Client: Here is the target, ribosomal protein uL13 from the Parcubacteria group: MIKIDANNLILGRVATEIATYLLGKHRASYVPYKITGEIVEVNNSEKIVVTGKKMLQKNYYHHTGYPGHLKTIKMKELSKADLLRQAVWNMLPKNKLRVERFKLLKLV

And the starting minibinder: PSEEELSPEELVSVMAYLLGEEMLAEIEEEMKKGRNIYDALEMLVEEYERRKREFKESGGESARQMLRMYESPKMRELYRQMKEYLRRR

The predicted pose of the binder on its target:
């Protein structure tokens, strides 16, 4: 079991590290077609640094002239834990093992 | 009062963010190939439905929490609006 303290860590960096452990790439026995990863327990997920939230307001289709409306459709409705889970999921290979690897992730 | 109805462009931006910023990049790539906003909505609907199926079939706490988020009233309303635009196309 791998324990990670997410306090003050940047979302993308910690998600990449988690994905590496879930894949098992940290082990010499790693092969892409087998489950060789470890359980990853993440503490303090609510204290991660999220830098991508403001991008929703900037990358939105600006040709519509839609500035004030974006404030009511907020990125903030996703908890930091949900953001981390989603980031890790997106970094796992899109194959049959994805779900089994995702099971190894525990946020506490 | 009814929940705020979003334009197709607004739906694409919000849903792509909610599914992950990588979805926005995928959609932008397809739109450079001449795909329109309704094709982007279709991509988002398909991915949303696929992820729900995968999370439902999965065990484990993280998958249950993701399914909870995907089935939230907010996500279901966005999904409903996307399906309505695709139905009317």
């Amino acid at each position: 079991m791998i324990k990670i303290d997410a306090n003050n860590l940047i979302l993308g960096r910690v998600a990449t590290e988690i994905a590496t452990y879930l894949l098992g790439k940290h082990r010499a026995s790693y092969v892409p077609y087998k489950i060789t990863g470890e359980i990853v327990e993440v503490n303090n997920s609510e204290k991660i640094v999220v830098t991508g939230k403001k991008m929703l307001q900037k990358n939105y289709y600006h040709h519509t002239g839609y500035p004030g409306h974006l404030k009511t459709i907020k990125m903030k409705e996703l908890s930091k834990a949900d953001l981390l889970r989603q980031a890790v999921w997106n970094m796992l290979p899109k194959n049959k093992l994805r779900v089994e690897r995702f099971k190894l992730l525990k946020l506490v | 009062p009814s929940e705020e109805e979003l334009s197709p462009e607004e739906l694409v931006s919000v849903m792509a963010y909610l599914l992950g910023e990588e979805m926005l990049a995928e959609i932008e790539e397809e739109m450079k190939k001449g795909r329109n906003i309704y094709d982007a909505l279709e991509m988002l609907v398909e991915e949303y439905e696929r992820r729900k199926r995968e999370f439902k079939e999965s065990g484990g706490e993280s998958a249950r929490q993701m399914l909870r988020m995907y089935e939230s009233p907010k996500m279901r309303e966005l999904y409903r609006q996307m399906k309505e635009y695709l139905r009317r196309r």

Where do they meet?

Consultant: The binder's first helix lies along target Leu56, Tyr60 and Ile73, while its third and fourth cover target Arg85, Gln86, Trp89 and Phe102. All structures and binding effects here are computed, not measured.

Client: Each variant carries mutations in the template, the best binder so far. What about tyrosine in place of Phe55 and isoleucine in place of Met66?

Consultant: That is a far poorer predicted binder, with no reliable pose. Both original residues touch target Phe102, with Phe55 also against Trp89 and Met66 against Arg85 and Gln86. An added hydroxyl or a branched side chain may fit badly there.

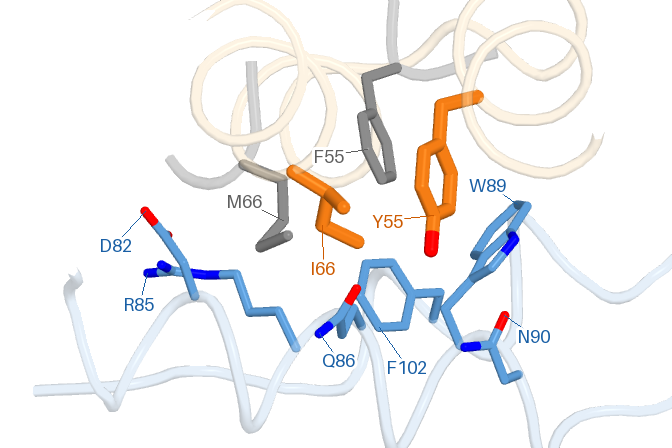
Tyrosine at 55 and isoleucine at 66 near target Trp89 and Phe102, with old side chains gray, new ones orange and target residues blue. Only one of the repeated predictions is pictured each time, with dashes for its possible hydrogen bonds; only those that persist from model to model count as bonds in the text.

Client: Isoleucine in place of Glu4 and glutamine in place of Glu9?

Consultant: Predicted binding is essentially unchanged, so the template stays. Position 4 goes from brushing target Thr72 to resting on His69, while position 9 remains peripheral, grazing target Tyr60.

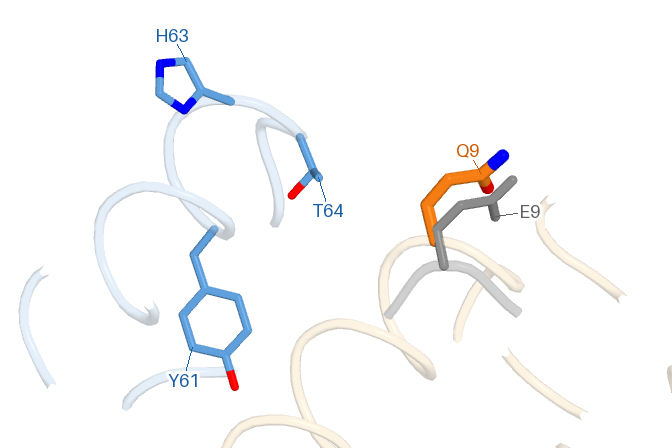
Glutamine at 9 near target Tyr61, His63 and Thr64.

Client: Methionine in place of Ala63?

Consultant: This is predicted to improve binding, and it becomes the template. Alanine reaches only target Phe102, whereas methionine also meets Trp89 and Val99, probably filling a hydrophobic hollow. The binder shifts, bringing Met66 onto target Trp89 and Tyr70 onto Gln86, though Glu26 loses its salt bridge to target Lys94.

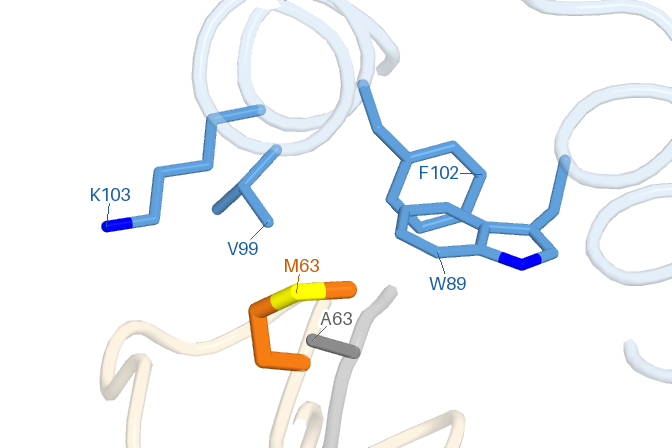
Methionine at 63 with target Trp89, Val99 and Phe102.

Client: Glutamate in place of Leu19 and leucine in place of Met75?

Consultant: The pair is predicted to impair binding severely, leaving the pose uncertain. Leu19 only skims target Gln86 and Asn90, and binder Met75 skims target Leu78. Such light contacts explain little, though a charge at 19 might be costly to shield from water.

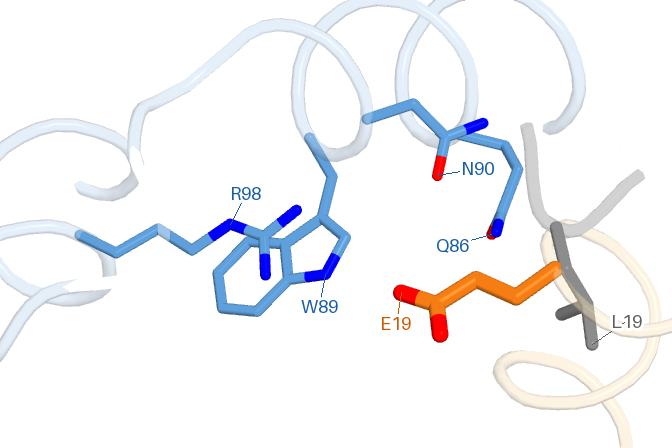
Glutamate at 19, overlaid on the template's pose, near target Gln86 and Asn90.

Client: Lysine in place of Leu24 and aspartate in place of Glu28?

Consultant: Together they give a better predicted binder, and both are carried forward. As the pose shifts, position 24 leaves target Asn59 to graze Tyr60, and position 28 moves its hydrogen bond from target His62 to Tyr60. Polar residues may suit this edge, but neither mutation can be credited alone.

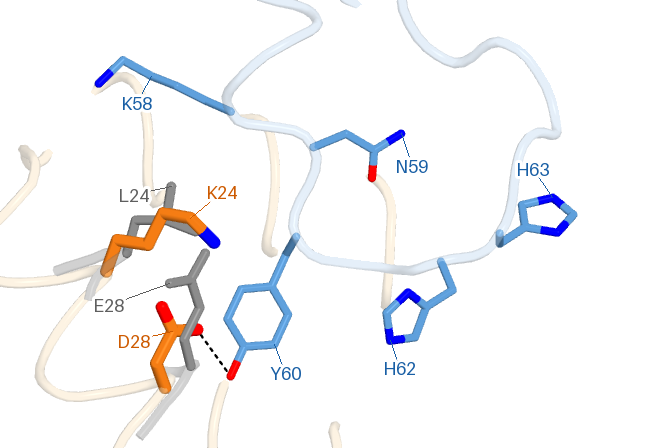
Lysine at 24 and aspartate at 28 near target Asn59, Tyr60 and His62.

Client: Isoleucine in place of Glu22 and glutamine in place of Met31?

Consultant: Predicted binding is greatly impaired, and no dependable pose emerges. Glu22 forms a salt bridge with target Lys94, which isoleucine cannot do. Met31 has no lasting target contact, but replacing it could disturb the binder's own packing.

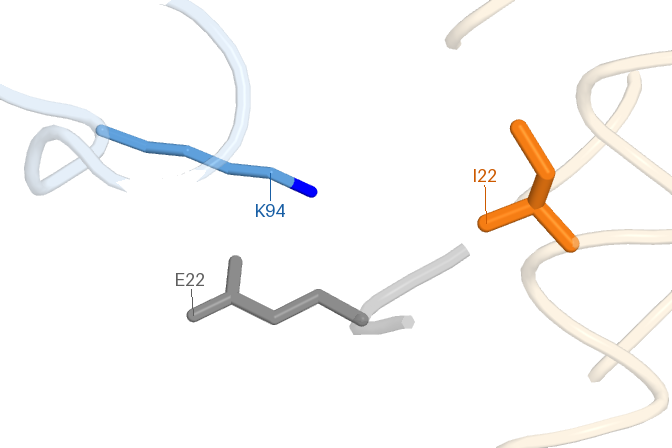
Isoleucine at 22, overlaid on the template's pose, near target Lys94.

Client: Methionine in place of Glu10, lysine in place of Ile27 and glutamate in place of Asp28?

Consultant: This variant is a much poorer predicted binder. Position 10, previously grazing target Tyr61, now rests on Tyr60 in a shifted pose. However, Ile27's packing and Asp28's hydrogen bond with that same tyrosine disappear, which may outweigh the gain.

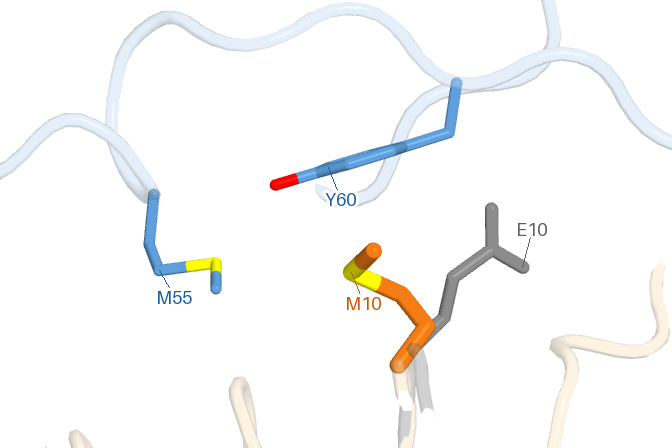
Methionine at 10 near target Met55 and Tyr60, with the template overlaid on the new pose.

Client: Leucine in place of Glu10 and aspartate in place of Glu54?

Consultant: They are predicted to impair binding sharply. The binder moves, and Leu10 finds target Ile73. Glu54 lies against target Trp89, but aspartate makes no stable contact, perhaps because it is one carbon shorter.

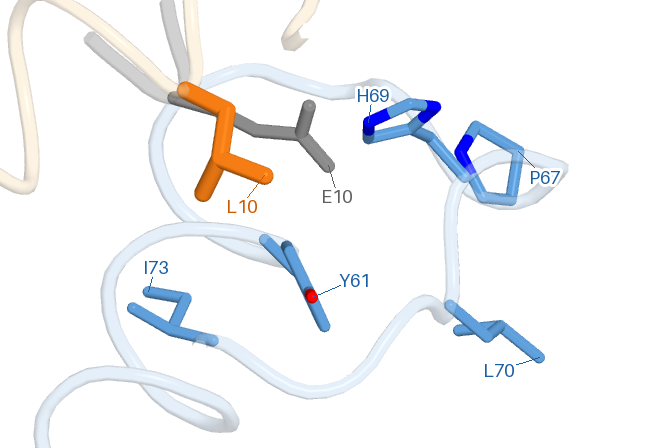
Leucine at 10 near target Tyr61, His69 and Ile73.

Client: Valine in place of Glu10, alanine in place of Lys24 and tyrosine in place of Arg68?

Consultant: The result is a far poorer predicted binder. Val10 settles on target His69 and Ile73, position 24 loses its light touch on Tyr60, and position 68 stays out of contact. Backbone hydrogen bonds to target Asn90 and Lys103 vanish. Each hydrophobic replacement of Glu10 accompanies a shifted pose, suggesting it draws the binder out of position, though none appears alone.

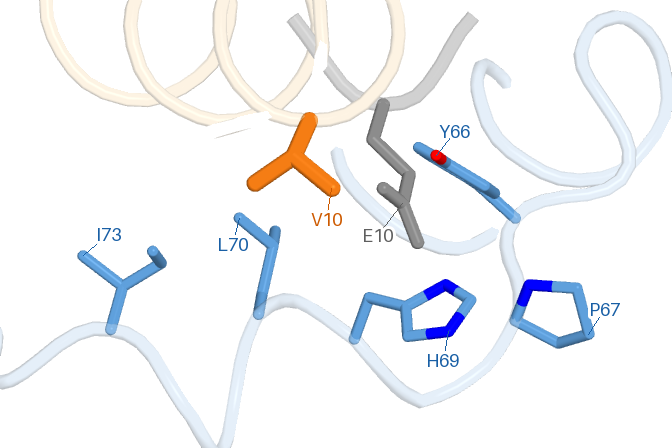
Valine at 10 near target His69, Leu70 and Ile73.

Client: Methionine in place of Val12, glutamate in place of Met63 and histidine in place of Tyr70?

Consultant: Binding is predicted to be heavily impaired, with no trustworthy pose. In the template, Val12 touches target Tyr60, Tyr70 hydrogen-bonds to target Gln86, and Met63 sits among target Trp89, Val99 and Phe102. Burying a carboxylate in that greasy patch is a plausible cause.

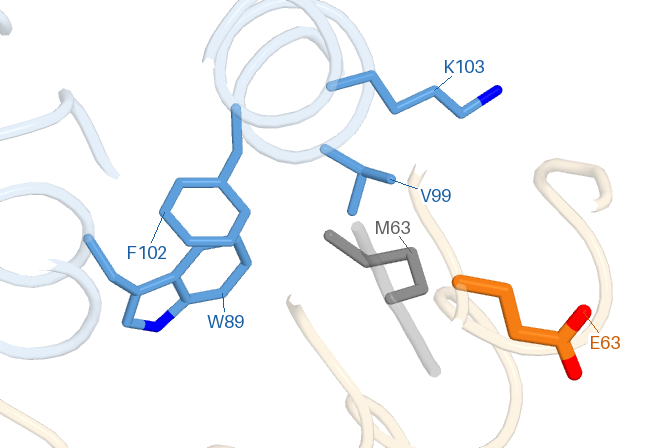
Glutamate at 63 with target Trp89, Val99 and Phe102.

Client: Leucine in place of Glu21 and aspartate in place of Ser58?

Consultant: This is a much poorer predicted binder that cannot be placed with confidence. Glu21 has no persistent target contact, and Ser58 merely brushes target Val99 and Lys103, so the contacts don't explain the loss.

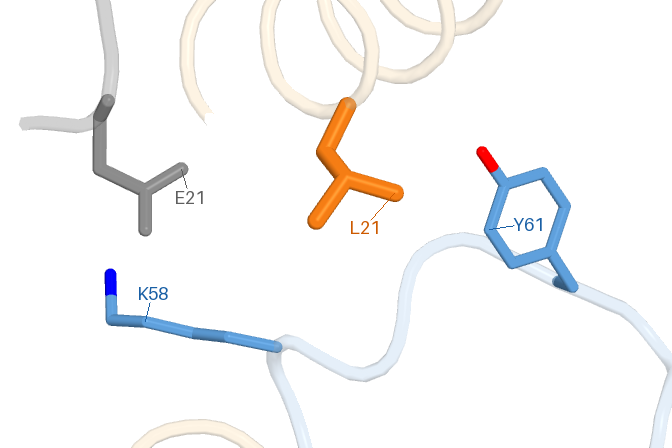
Leucine at 21, overlaid on the template's pose, near target Lys58 and Tyr61.

Client: Threonine in place of Tyr17 and tyrosine in place of Phe55?

Consultant: These are predicted to impair binding greatly. Tyr17 lies against target Met55 and Met75, while the small threonine only grazes target Val50, Thr51 and Gly52. Tyrosine at binder position 55 loosens the contact with target Trp89, and the pose shifts. Weaker packing at both places probably outweighs new polar contacts, including a salt bridge from Glu54 to target Arg98.

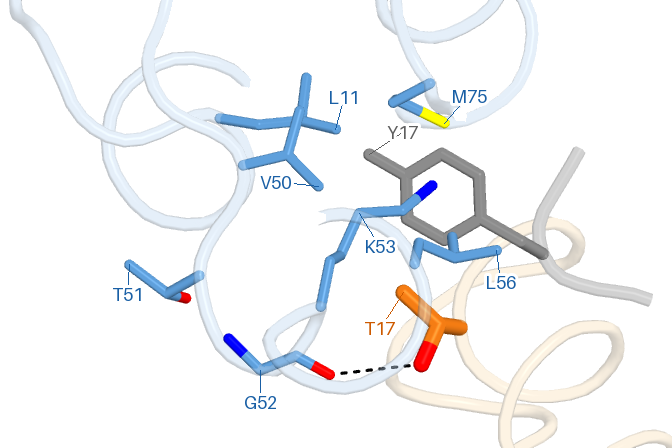
Threonine at 17 near target Val50, Thr51 and Gly52.

Client: Isoleucine in place of Met75 and glutamine in place of Leu78?

Consultant: A far poorer predicted binder results. Binder Met75 now sits against target Leu78, which isoleucine scarcely reaches, and binder Lys74 loses it too. Binder position 78 has no stable target contact either way, so glutamine might instead unsettle its own helix.

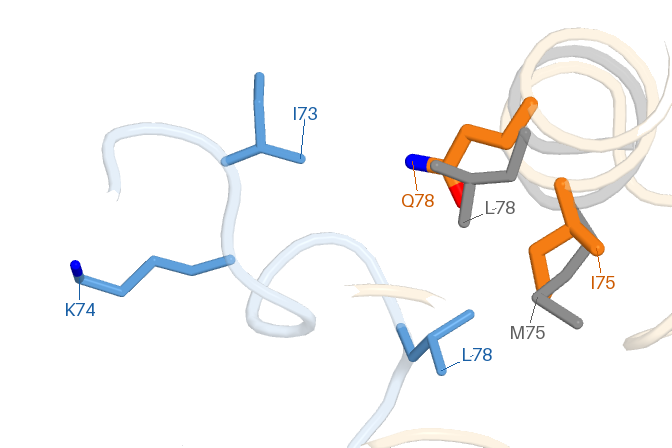
Isoleucine at 75 and glutamine at 78 near target Ile73, Lys74 and Leu78.

Client: Tryptophan in place of Glu9, glutamate in place of Ser13 and isoleucine in place of Met66?

Consultant: The combination is predicted to impair binding severely and yields no convincing pose. In the template, Glu9 rests on target Tyr61, Ser13 skims Lys58 and Tyr60, and Met66 spans Arg85, Gln86, Trp89 and Phe102. Both variants with isoleucine at 66 lose their pose, hinting that methionine's reach and flexibility matter.

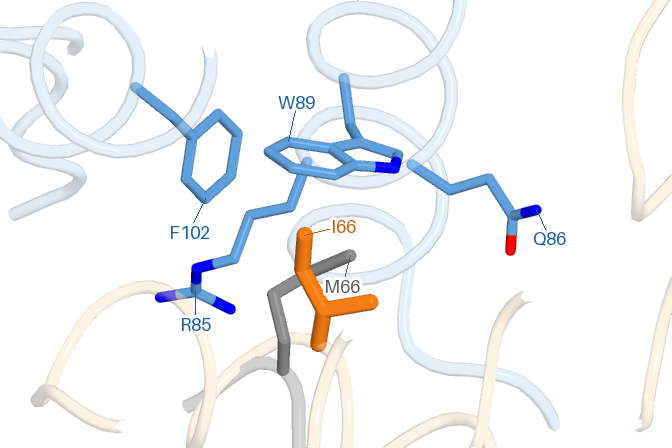
Isoleucine at 66 with target Arg85, Gln86, Trp89 and Phe102.

Client: Leucine in place of Tyr17, threonine in place of Leu19 and valine in place of Glu26?

Consultant: That makes a poorer predicted binder. In a shifted pose, Leu17 keeps target Met55 but loses Met75, consistent with this position preferring a larger ring. Position 19 still grazes target Gln86 and Asn90, while position 26 gives up its faint contact with Lys94.

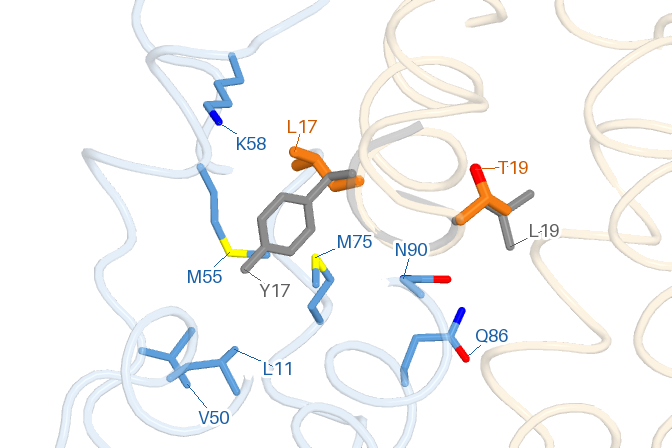
Leucine at 17 and threonine at 19 near target Met55, Met75, Gln86 and Asn90.

Client: Glutamate in place of Ser13, phenylalanine in place of Leu19 and glutamate in place of Gly59?

Consultant: This variant is predicted to improve binding and becomes the template. Glu13 lies against target Met55, where serine only skimmed Lys58 and Tyr60. Phe19 remains lightly engaged with target Gln86 and Asn90, position 59 keeps its backbone hydrogen bond to Lys103, and Ser62 gains one to the backbone of target Leu105. Glu13's longer reach may help, but it also appears in the much poorer variant with Trp9 and Ile66, so the credit belongs to the set.

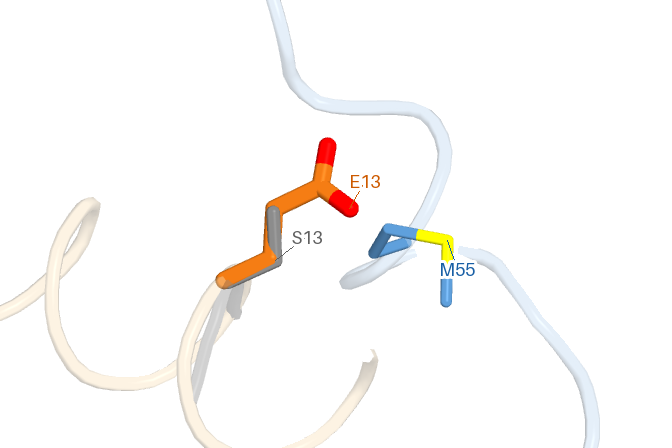
Glutamate at 13 beside target Met55, with the previous template overlaid on the new pose.

Client: Which design is best overall?

Consultant: That one, a far better predicted binder than the start, with a confidently modelled interface. It carries Glu13, Phe19, Lys24, Asp28, Glu59 and Met63: PSEEELSPEELVEVMAYLFGEEMKAEIDEEMKKGRNIYDALEMLVEEYERRKREFKESEGESMRQMLRMYESPKMRELYRQMKEYLRRR

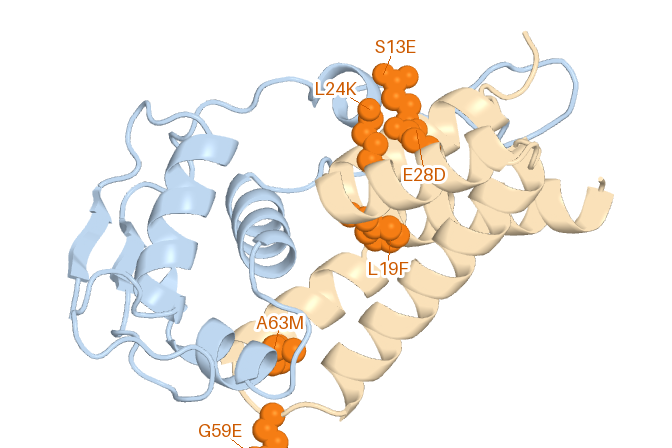
The final complex, with the target pale blue, the binder pale orange and side chains differing from the start as orange spheres.

Client: What does this target want from a binder?

Consultant: The predictions favor hydrophobic coverage of target Trp89, Val99 and Phe102. Methionine at binder position 63 has the clearest support, since that mutation appears alone, and Met66, Phe55 and the long Glu54 side chain join it around the tryptophan.

They also favor a large aromatic at binder position 17 near target Leu56, and Leu18, Met69 and Met75 against target Leu78. Around these, binder Glu10 and Glu26 pair with target Lys58 and Lys94, while Arg51 and Tyr70 hydrogen-bond to target Asn90 and Gln86. Binder Lys24 and Asp28 arrive with a gain but are not among the final contacts.

In the binder, the predictions argue against charge at 19 or 63, branching at 66 or 75, tyrosine at 55, smaller residues at 17 or 54, and hydrophobic replacements for Glu10 or Glu22. Those cautions all come from combined mutations, so each is an inference.